# Shaping an antibody against a CAP domain protein

This site on a CAP domain-containing protein from Myxococcota poses a mixed chemical problem. Methionine, leucine and prolines lie near acidic side chains, so a binder must cover nonpolar surface while leaving polar groups either paired or in water.

Target sequence: MRSYALITAAALFSLSSTACGSDSDDGAESSGGAVSTSASALCVDLINKHRASIMLPPYQRWEDAEVCSSEQAEADAASGSPHGAFSQCGESAQNECPGWAGKPEEMIEGCLQMMWDEGPGEDFSKHGHFINMSSTEYTMAACGFFETDDGQVWSIQNFK

The starting antibody Fv: VH: EVQLVESGGGLVKPGGSLRLSCAASGFTFSKYYMHWVRQTPEKRLEWVATINGKGDDTYFPDSVKGRFTISRDNAKNSLYLQMNSLRAEDTAVYYCARAGELYGVVLLGVMAVWGQGTTVTVSS VL: DIVMTQTPLSLSVTPGQPASISCKSSQRLGFNPESTPLNWYLQKPGQSPQLLIYYVSNRFSGVPDRFSGSGSGTDFTLKISRVEAEDVGVYYCMQLQDGTFTFGGGTKVEIK

Folding the sequences together gives this model.
């Protein structure tokens, strides 16, 4: 049973390797901004906690892509289009938490849990977040965050 | 078409060693986590070991940790279980098993394909 | 280690009647059943175990729809809506959590 209807934002995902992304050029001069490296580290740690529960090795934290991932979150928040800036950071796959309430360290645990709770399944549109988080093909993850002026958080998780 | 065939079982004295093999065919062996599971004379199933597709991560229950080693040779499509310091309670039918798959993604937490088993008897 | 307790230990069923097998874990398994690796296996006489249900409620390929799984938390159930002669054997639940697989003790199903 899914209980996600009580959350103000839905988790979104993208198919790995190609096609999901388009370039988004929106100017990154808003008063919102990229989030501290502590939220990015927590995000990867939480993904790896889920992975360990089913015998998966941890993703290595992909620090070099964290700023780029936050810029993707900002671009997607500006356009209102999740995955709109996909493929710009060298990622093979992407998950996204579009417009969640709370602060980055507060919202990310719930968002990742909602993604993980998709479980395994054949329909990528229904299970793609779990598939990306539970992959044996990727080795690295980078998390980015952008807080909008009205207090919502967009978060991108990039995998390669 | 997917097949797993175990071999190497036999009679061994307590304290002895034995190496089991599992020959895999009909799938891309290196992609999948592989497992060993044993069935005791009382018909209990017990997980014994797991190895990832590359062969660089291994997992064991406390009951065999330090005594058993799991390995694989992906060029030969073969899985191995080295059992040392064998005890009477290690007597069982030993199965190899393969993880599941959905749409090219390995499905962990599931043992989807099983071999026929090979019998190990540890007795004086 | 998480202990998986199955009930009943054995079950005699008239053909065409339903059967229900319980598997209880010593600790909560996961938050939600969709992401919980709790599985059911059937071992027919003289055969290796075969997968029936994975992740609580998903039927494995080729498994008849008279088999269904459900549950959450610590309580999980396998149901057979109409038992057939080919369903005879020992049923096992299995779980993975925190790097450890454990099996239930088994439930023998017979036709009377």
């Amino acid at each position: 049973m899914r209980s996600y209807a009580l959350i103000t934002a839905a988790a979104l995902f993208s198919l790995s390797s190609t096609a999901c992304g388009s370039d988004s050029d929106d100017g990154a001069e808003s008063s919102g901004g990229a989030v501290s490296t502590s939220a990015s580290a927590l995000c990867v740690d939480l993904i790896n906690k889920h992975r360990a529960s089913i015998m998966l090795p941890p993703y290595q934290r992909w620090e070099d892509a964290e700023v780029c991932s936050s810029e993707q979150a900002e671009a997607d928040a500006a356009s209102g289009s999740p995955h709109g800036a996909f493929s710009q950071c060298g990622e093979s796959a992407q998950n996204e938490c579009p417009g969640w309430a709370g602060k980055p360290e507060e919202m990310i645990e719930g968002c990742l849990q909602m993604m993980w709770d998709e479980g395994p399944g054949e329909d990528f549109s229904k299970h793609g977040h779990f598939i990306n988080m539970s992959s044996t093909e990727y080795t690295m993850a980078a998390c980015g965050f952008f807080e909008t002026d009205d207090g919502q958080v967009w978060s991108i998780q990039n995998f390669k | 078409e997917v097949q797993l065939v175990e071999s190497g079982g036999g009679l061994v004295k307590p304290g002895g060693s034995l190496r089991l093999s599992c020959a895999a065919s009909g799938f891309t062996f290196s992609k999948y986590y592989m497992h060993w599971v044993r069935q005791t004379p009382e018909k209990r199933l017990e997980w014994v070991a797991t190895i990832n597709g590359k062969g660089d991560d291994t997992y064991f229950p406390d009951s065999v940790k330090g005594r058993f080693t799991i390995s694989r040779d992906n060029a030969k499509n073969s899985l191995y279980l080295q059992m040392n310091s064998l005890r009477a309670e290690d007597t069982a039918v030993y199965y190899c098993a393969r993880a599941g798959e959905l749409y090219g993604v390995v499905l962990l937490g599931v043992m989807a394909v099983w071999g026929q088993g090979t019998t190990v008897t540890v007795s004086s | 280690d998480i202990v998986m307790t199955q009930t009943p230990l054995s079950l005699s069923v008239t053909p065409g009647q339903p059967a229900s097998i319980s598997c209880k874990s010593s600790q909560r398994l996961g938050f939600n059943p969709e992401s919980t690796p709790l599985n059911w296996y059937l071992q027919k006489p003289g055969q290796s175990p075969q997968l029936l249900i994975y992740y609580v409620s998903n039927r494995f390929s080729g498994v008849p729809d008279r088999f269904s799984g459900s549950g959450s938390g610590t309580d999980f159930t396998l149901k057979i809506s109409r038992v057939e002669a080919e369903d005879v054997g020992v049923y096992y639940c299995m779980q993975l959590q925190d790097g450890t697989f454990t099996f239930g003790g088994g439930t023998k199903v017979e036709i009377k």

Structures and binding outcomes here are all predictions from a modelled interface, not measurements. Numbering is sequential along each chain, without an antibody scheme. Binder residues are marked heavy-chain or light-chain, and the starting design is the first running best.

## CDR-H2 and the proline pair

Q: What does heavy-chain D57Y do in trial 1?

A: Predicted binding is much stronger, and the edit joins the running best. Aspartate only grazes target P57, whereas tyrosine lies against target P57 and P58. An aromatic face probably suits these nonpolar rings better than a carboxylate. The gain comes despite losses elsewhere, including the hydrogen bond from light-chain N32 to target D117.

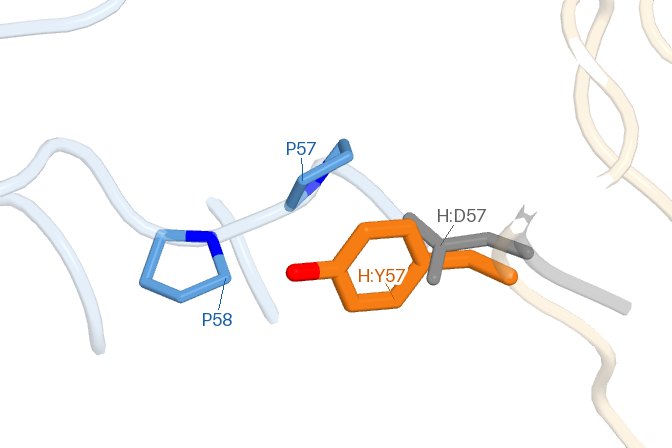
Heavy-chain D57Y beside target P57 and P58, with the old side chain gray, the new one orange and target residues blue. Throughout, dashed lines are the polar contacts of just the one model drawn; the text goes by what most predictions agree on, which may be fewer bonds.

## The light-chain loops and their heavy-chain neighbors

Q: How do light-chain S35R and P37H fare in trial 2?

A: The modelled interface deteriorates sharply. In CDR-L1, serine rests against target W116 and hydrogen-bonds to target D117, while arginine bonds to the backbone of target P120 instead. Histidine gains packing against target I54, but heavy-chain L102 and L107 lose target P120, perhaps displaced by the arginine.

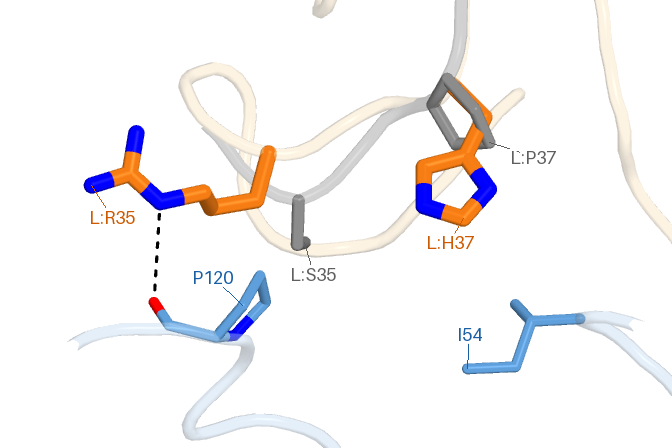
Light-chain S35R and P37H near target I54 and P120, with the old binder laid onto the new pose.

Q: What follows from light-chain P37D alone in trial 3?

A: The calculation strongly disfavors it. Both residues merely brush target I54, yet CDR-H3 contacts rearrange, with heavy-chain L108 moving from target L56 to M55. Proline may help by holding CDR-L1 in shape.

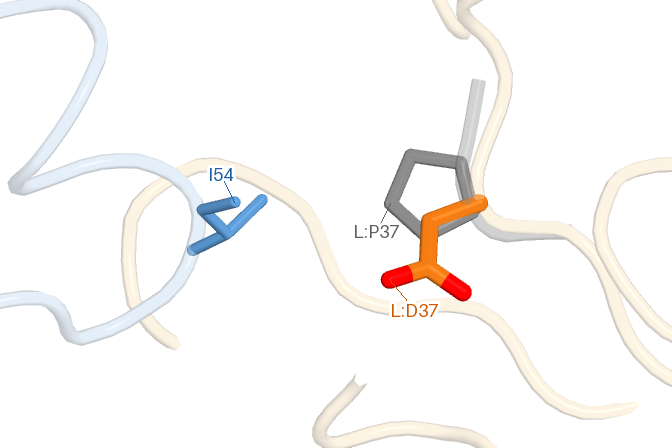
Light-chain P37D beside target I54.

Q: Trial 4 pairs heavy-chain Y103H with light-chain L96I. What happens?

A: Predicted binding is much weaker. The CDR-H3 histidine still meets target E122, and the CDR-L3 isoleucine still meets target I54 and M55. These contacts do not explain the loss, and neither edit is isolated.

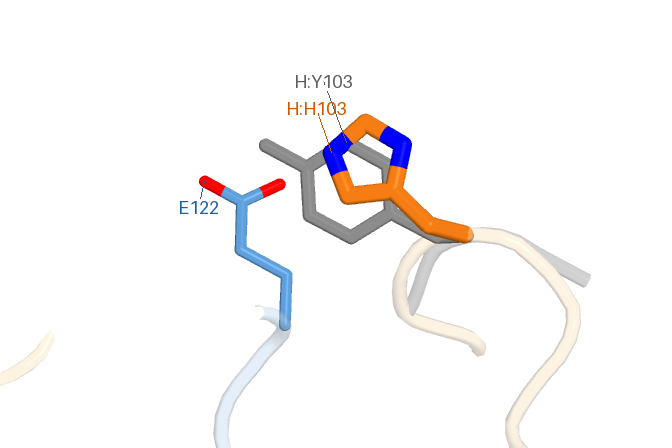
Heavy-chain Y103H beside target E122.

Q: What comes of light-chain E34I and S35K in trial 5?

A: They are expected to hurt greatly. The variant cannot be placed reliably on the target, so its contacts are unknown. The original glutamate only skims the target, making loss of the serine's bond to target D117 a plausible cause.

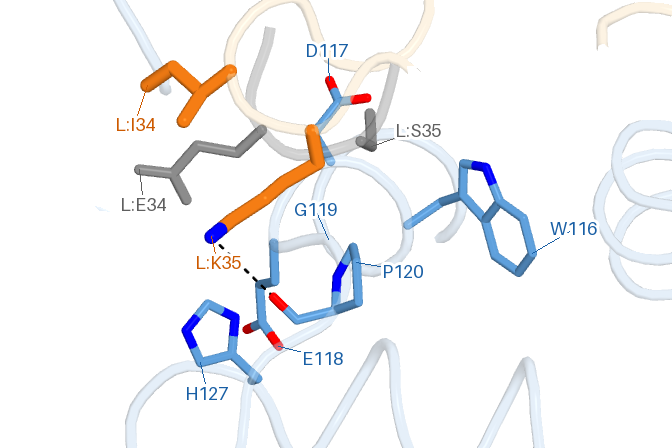
Light-chain E34I and S35K near target W116 through P120 and H127.

Q: And heavy-chain N52S with light-chain S35D, in trial 6?

A: The pair is heavily disfavored by the calculation, again without a trustworthy pose. The CDR-H2 asparagine has only marginal contact with target P57 beforehand. Aspartate in place of the light-chain serine might repel target D117.

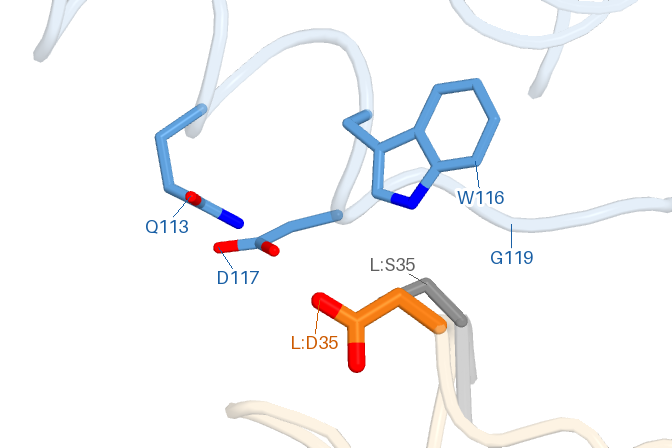
Light-chain S35D with target Q113, W116, D117 and G119.

Q: Trial 7 combines heavy-chain E101Y and light-chain E34R. How does it compare?

A: Predicted binding is about the same, so the running best stands. Arginine bonds to the backbone of target D117, which glutamate only grazed, and tyrosine brushes target E137 from a previously unengaged CDR-H3 position. An added hydrogen bond need not bring a net gain.

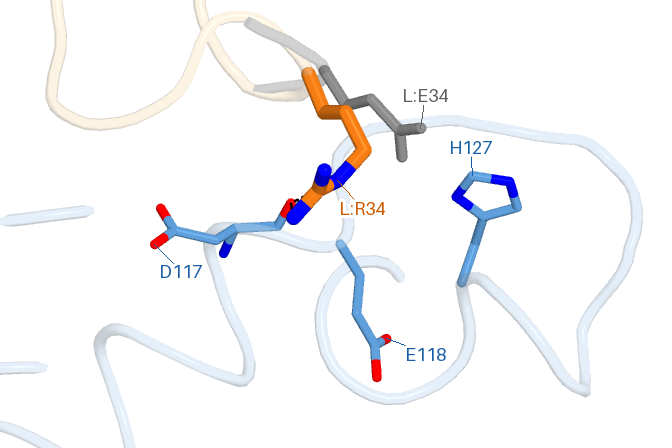
Light-chain E34R near target D117, E118 and H127.

Q: What is the effect of heavy-chain L102R in trial 8?

A: The modelled interface deteriorates badly. This CDR-H3 position trades packing against target P120 for a salt bridge with target E122. The charge pair probably fails to repay the lost nonpolar contact and the cost of shedding water.

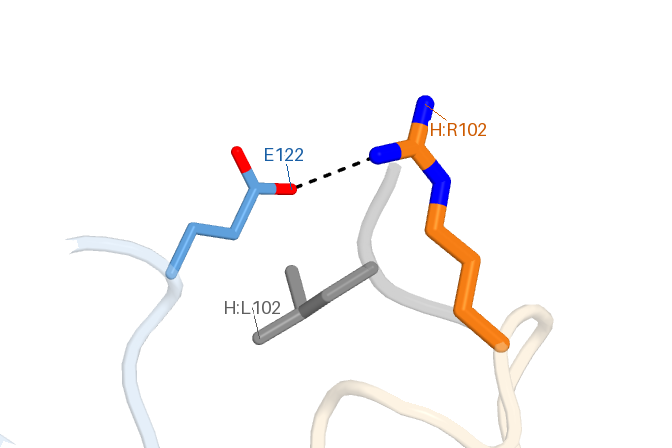
Heavy-chain L102R and target E122, with the old binder laid onto the new pose.

Q: How does light-chain S35H fare alone, in trial 9?

A: Predicted binding is far weaker. Histidine abandons the serine's partners, target W116 and D117, for target P120, and heavy-chain L107 and L108 lose their packing. This isolated edit suggests that a small hydroxyl fits where a bulky ring disturbs its surroundings.

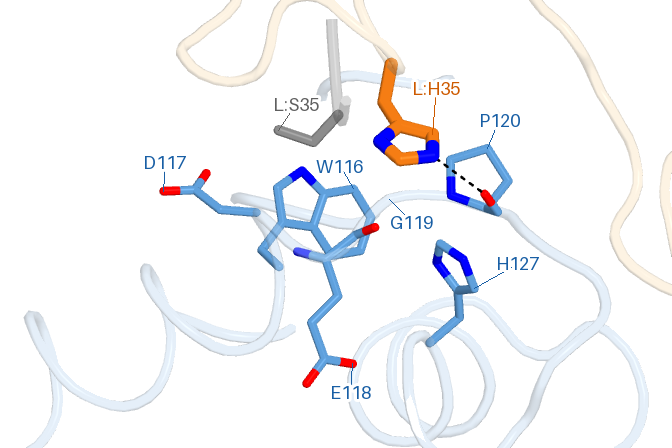
Light-chain S35H near target W116 through P120 and H127.

Q: What do light-chain F31E and E34S do in trial 10?

A: The modelled interface improves, and both are carried forward. Glutamate keeps the phenylalanine's contact with target Q113, while serine adds a bond to the backbone of target D117. Moving negative charge away from target D117 and E118 may help, though neither edit can take sole credit.

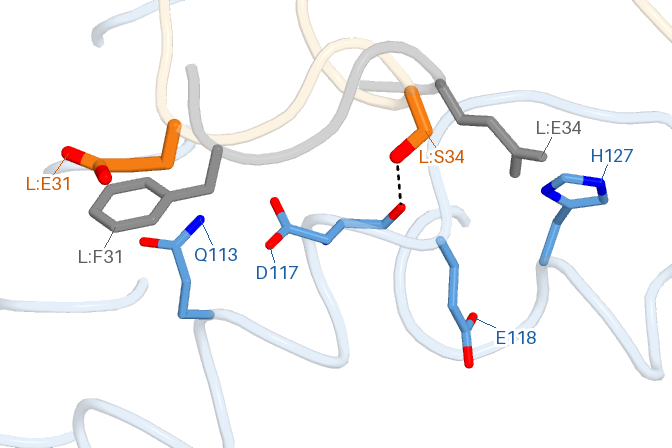
Light-chain F31E and E34S with target Q113, D117, E118 and H127.

## The heavy-chain loops alongside CDR-L1

Q: Trial 11 makes heavy-chain Y57T and light-chain N32Y. What results?

A: The calculation disfavors them by a wide margin. Threonine loses the contact with target P57, while the new light-chain tyrosine touches target D117 as asparagine did. Losing the heavy-chain ring is a likely cause, consistent with trial 1.

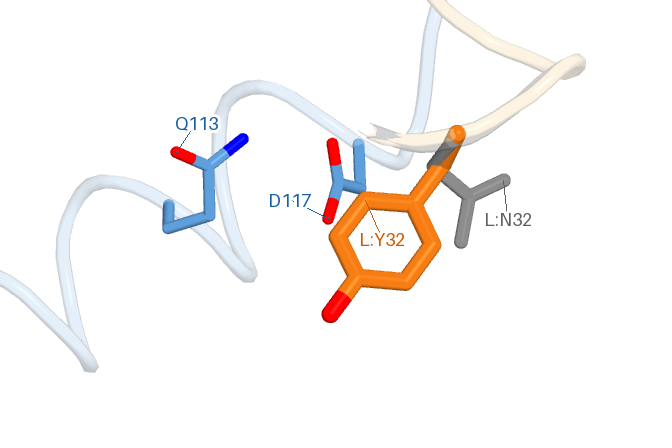
Light-chain N32Y beside target Q113 and D117.

Q: What about heavy-chain L102R with light-chain S35L, in trial 12?

A: Predicted binding weakens greatly, and no dependable pose emerges. The edits replace a leucine touching target P120 and G121 and a serine bonded to target D117, so either or both could be responsible.

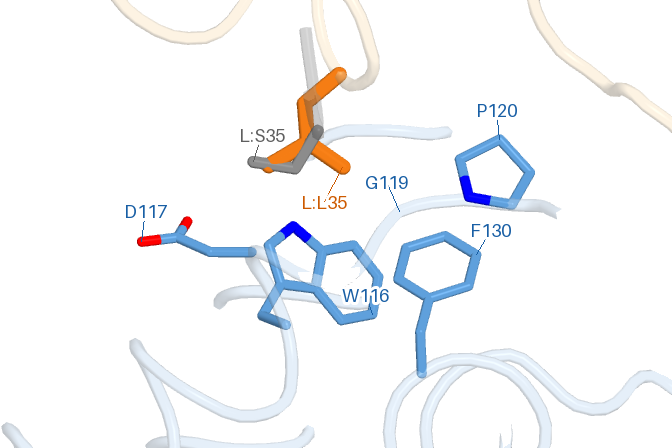
Light-chain S35L with target W116, D117, G119, P120 and F130.

Q: How do heavy-chain G53Q and L108P compare in trial 13?

A: They are expected to help, and both enter the running best. In CDR-H2, glutamine reaches and hydrogen-bonds to target T136, where glycine had no steady partner. Proline keeps the leucine's contact with target L56 and may stiffen CDR-H3. Heavy-chain V105 also gains target I131, and heavy-chain Y57 regains target P58. Each edit's share is unknown.

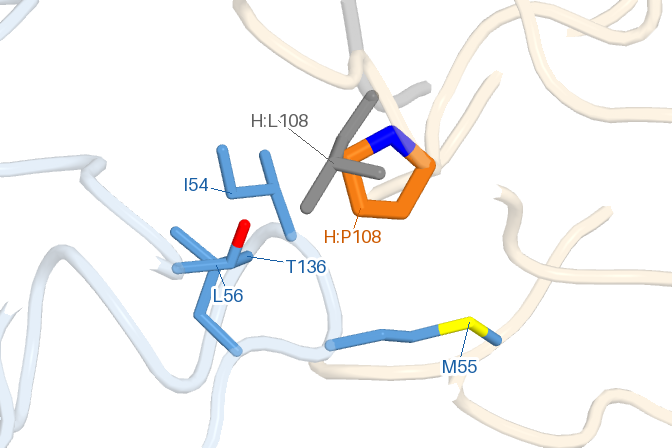
Heavy-chain L108P near target I54, M55, L56 and T136.

Q: Trial 14 joins heavy-chain G104N to light-chain S35L. With what effect?

A: The modelled interface deteriorates severely. Leucine stays against target W116 and D117 but cannot supply the serine's hydrogen bond, and light-chain S34 loses its bond too. The asparagine gives up the glycine's faint contact with target R2 and might also strain CDR-H3.

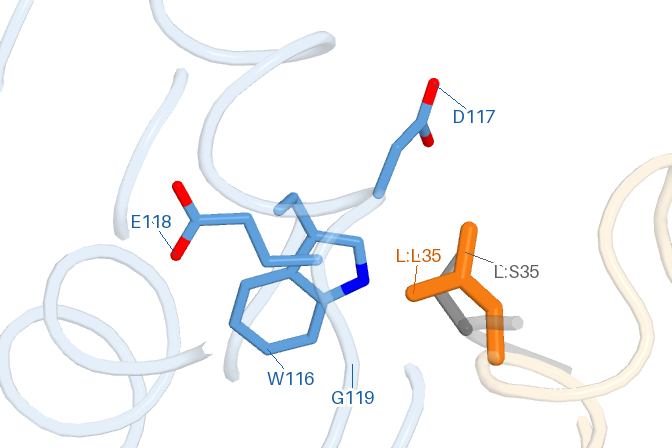
Light-chain S35L beside target W116, D117, E118 and G119.

Q: What happens with heavy-chain T50V and light-chain S35N in trial 15?

A: They are expected to hurt substantially. Valine keeps the threonine's contact with target M55, but heavy-chain Y33 loses its packing there. Asparagine hydrogen-bonds to the backbone of target W116 in place of target D117, so polarity alone may not replace serine.

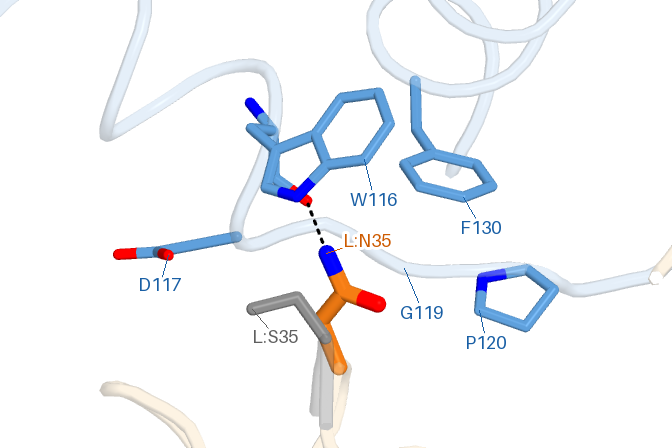
Light-chain S35N with target W116, D117, G119, P120 and F130.

## The edges of the interface

Q: What does light-chain S34R do in trial 16?

A: Predicted binding is essentially unchanged, and serine stays. Both residues bond to the backbone of target D117, suggesting that this position has more room than its neighbor, light-chain S35.

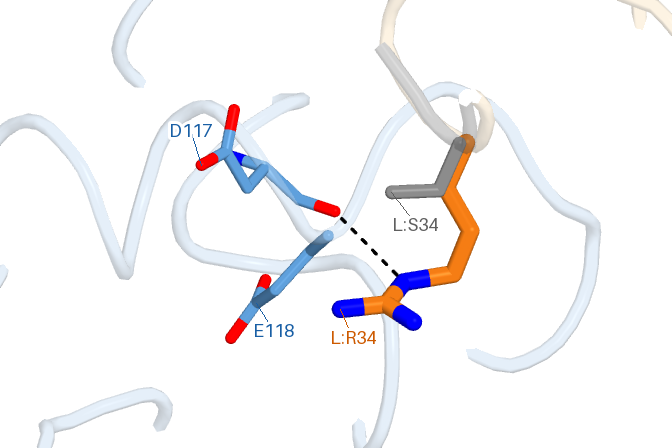
Light-chain S34R beside target D117 and E118.

Q: How do heavy-chain L107F and light-chain G99L fare in trial 17?

A: Predicted binding is weaker, and neither is kept. Phenylalanine meets target P120 as leucine did, while the new CDR-L3 leucine presses against target M55, which glycine only brushed. Crowding or lost flexibility is possible, but the contacts do not settle it.

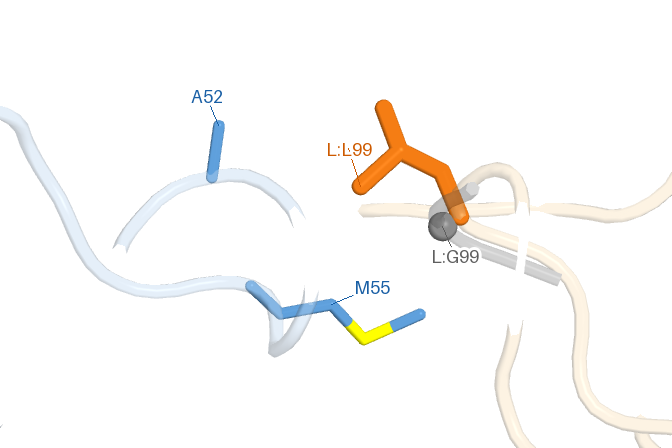
Light-chain G99L near target A52 and M55, with the old binder laid onto the new pose.

## The whole interface

The overall best is the design from trial 13, with far stronger predicted binding than the start. It carries heavy-chain G53Q, D57Y and L108P, and light-chain F31E and E34S.

Final sequence: VH: EVQLVESGGGLVKPGGSLRLSCAASGFTFSKYYMHWVRQTPEKRLEWVATINQKGDYTYFPDSVKGRFTISRDNAKNSLYLQMNSLRAEDTAVYYCARAGELYGVVLPGVMAVWGQGTTVTVSS VL: DIVMTQTPLSLSVTPGQPASISCKSSQRLGENPSSTPLNWYLQKPGQSPQLLIYYVSNRFSGVPDRFSGSGSGTDFTLKISRVEAEDVGVYYCMQLQDGTFTFGGGTKVEIK

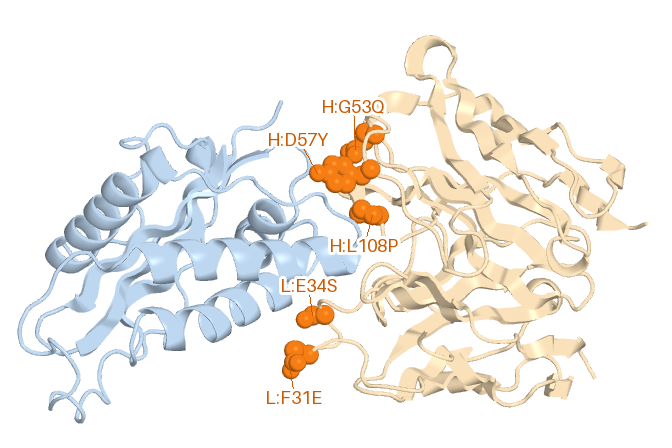
The whole final complex, with the target pale blue, the binder pale orange and side chains that differ from the start as orange spheres.

The predictions favor a largely aromatic enclosure for target M55, formed by heavy-chain Y33, W47, T50 and Y59 with light-chain L96 and F101, the tyrosines also bonding to its backbone. Target prolines are best met by nonpolar surface: heavy-chain Y57 for target P57 and P58, and heavy-chain L102 and L107 with light-chain Y55 for target P120.

Around target D117, the calculation favors small, neutral hydrogen-bonding residues, namely light-chain N32, S34 and especially S35, although light-chain position 34 also accepts arginine. Heavy-chain Y103 bonds to target E122. Heavy-chain Q53 and P108, meeting target T136 and L56, are favored as a pair, as are light-chain E31 and S34.

The predictions argue against replacing light-chain S35, since every variant doing so fares far worse, though only histidine is tested alone. They also disfavor putting aspartate in place of light-chain P37, or trading the nonpolar packing of heavy-chain L102 for a salt bridge.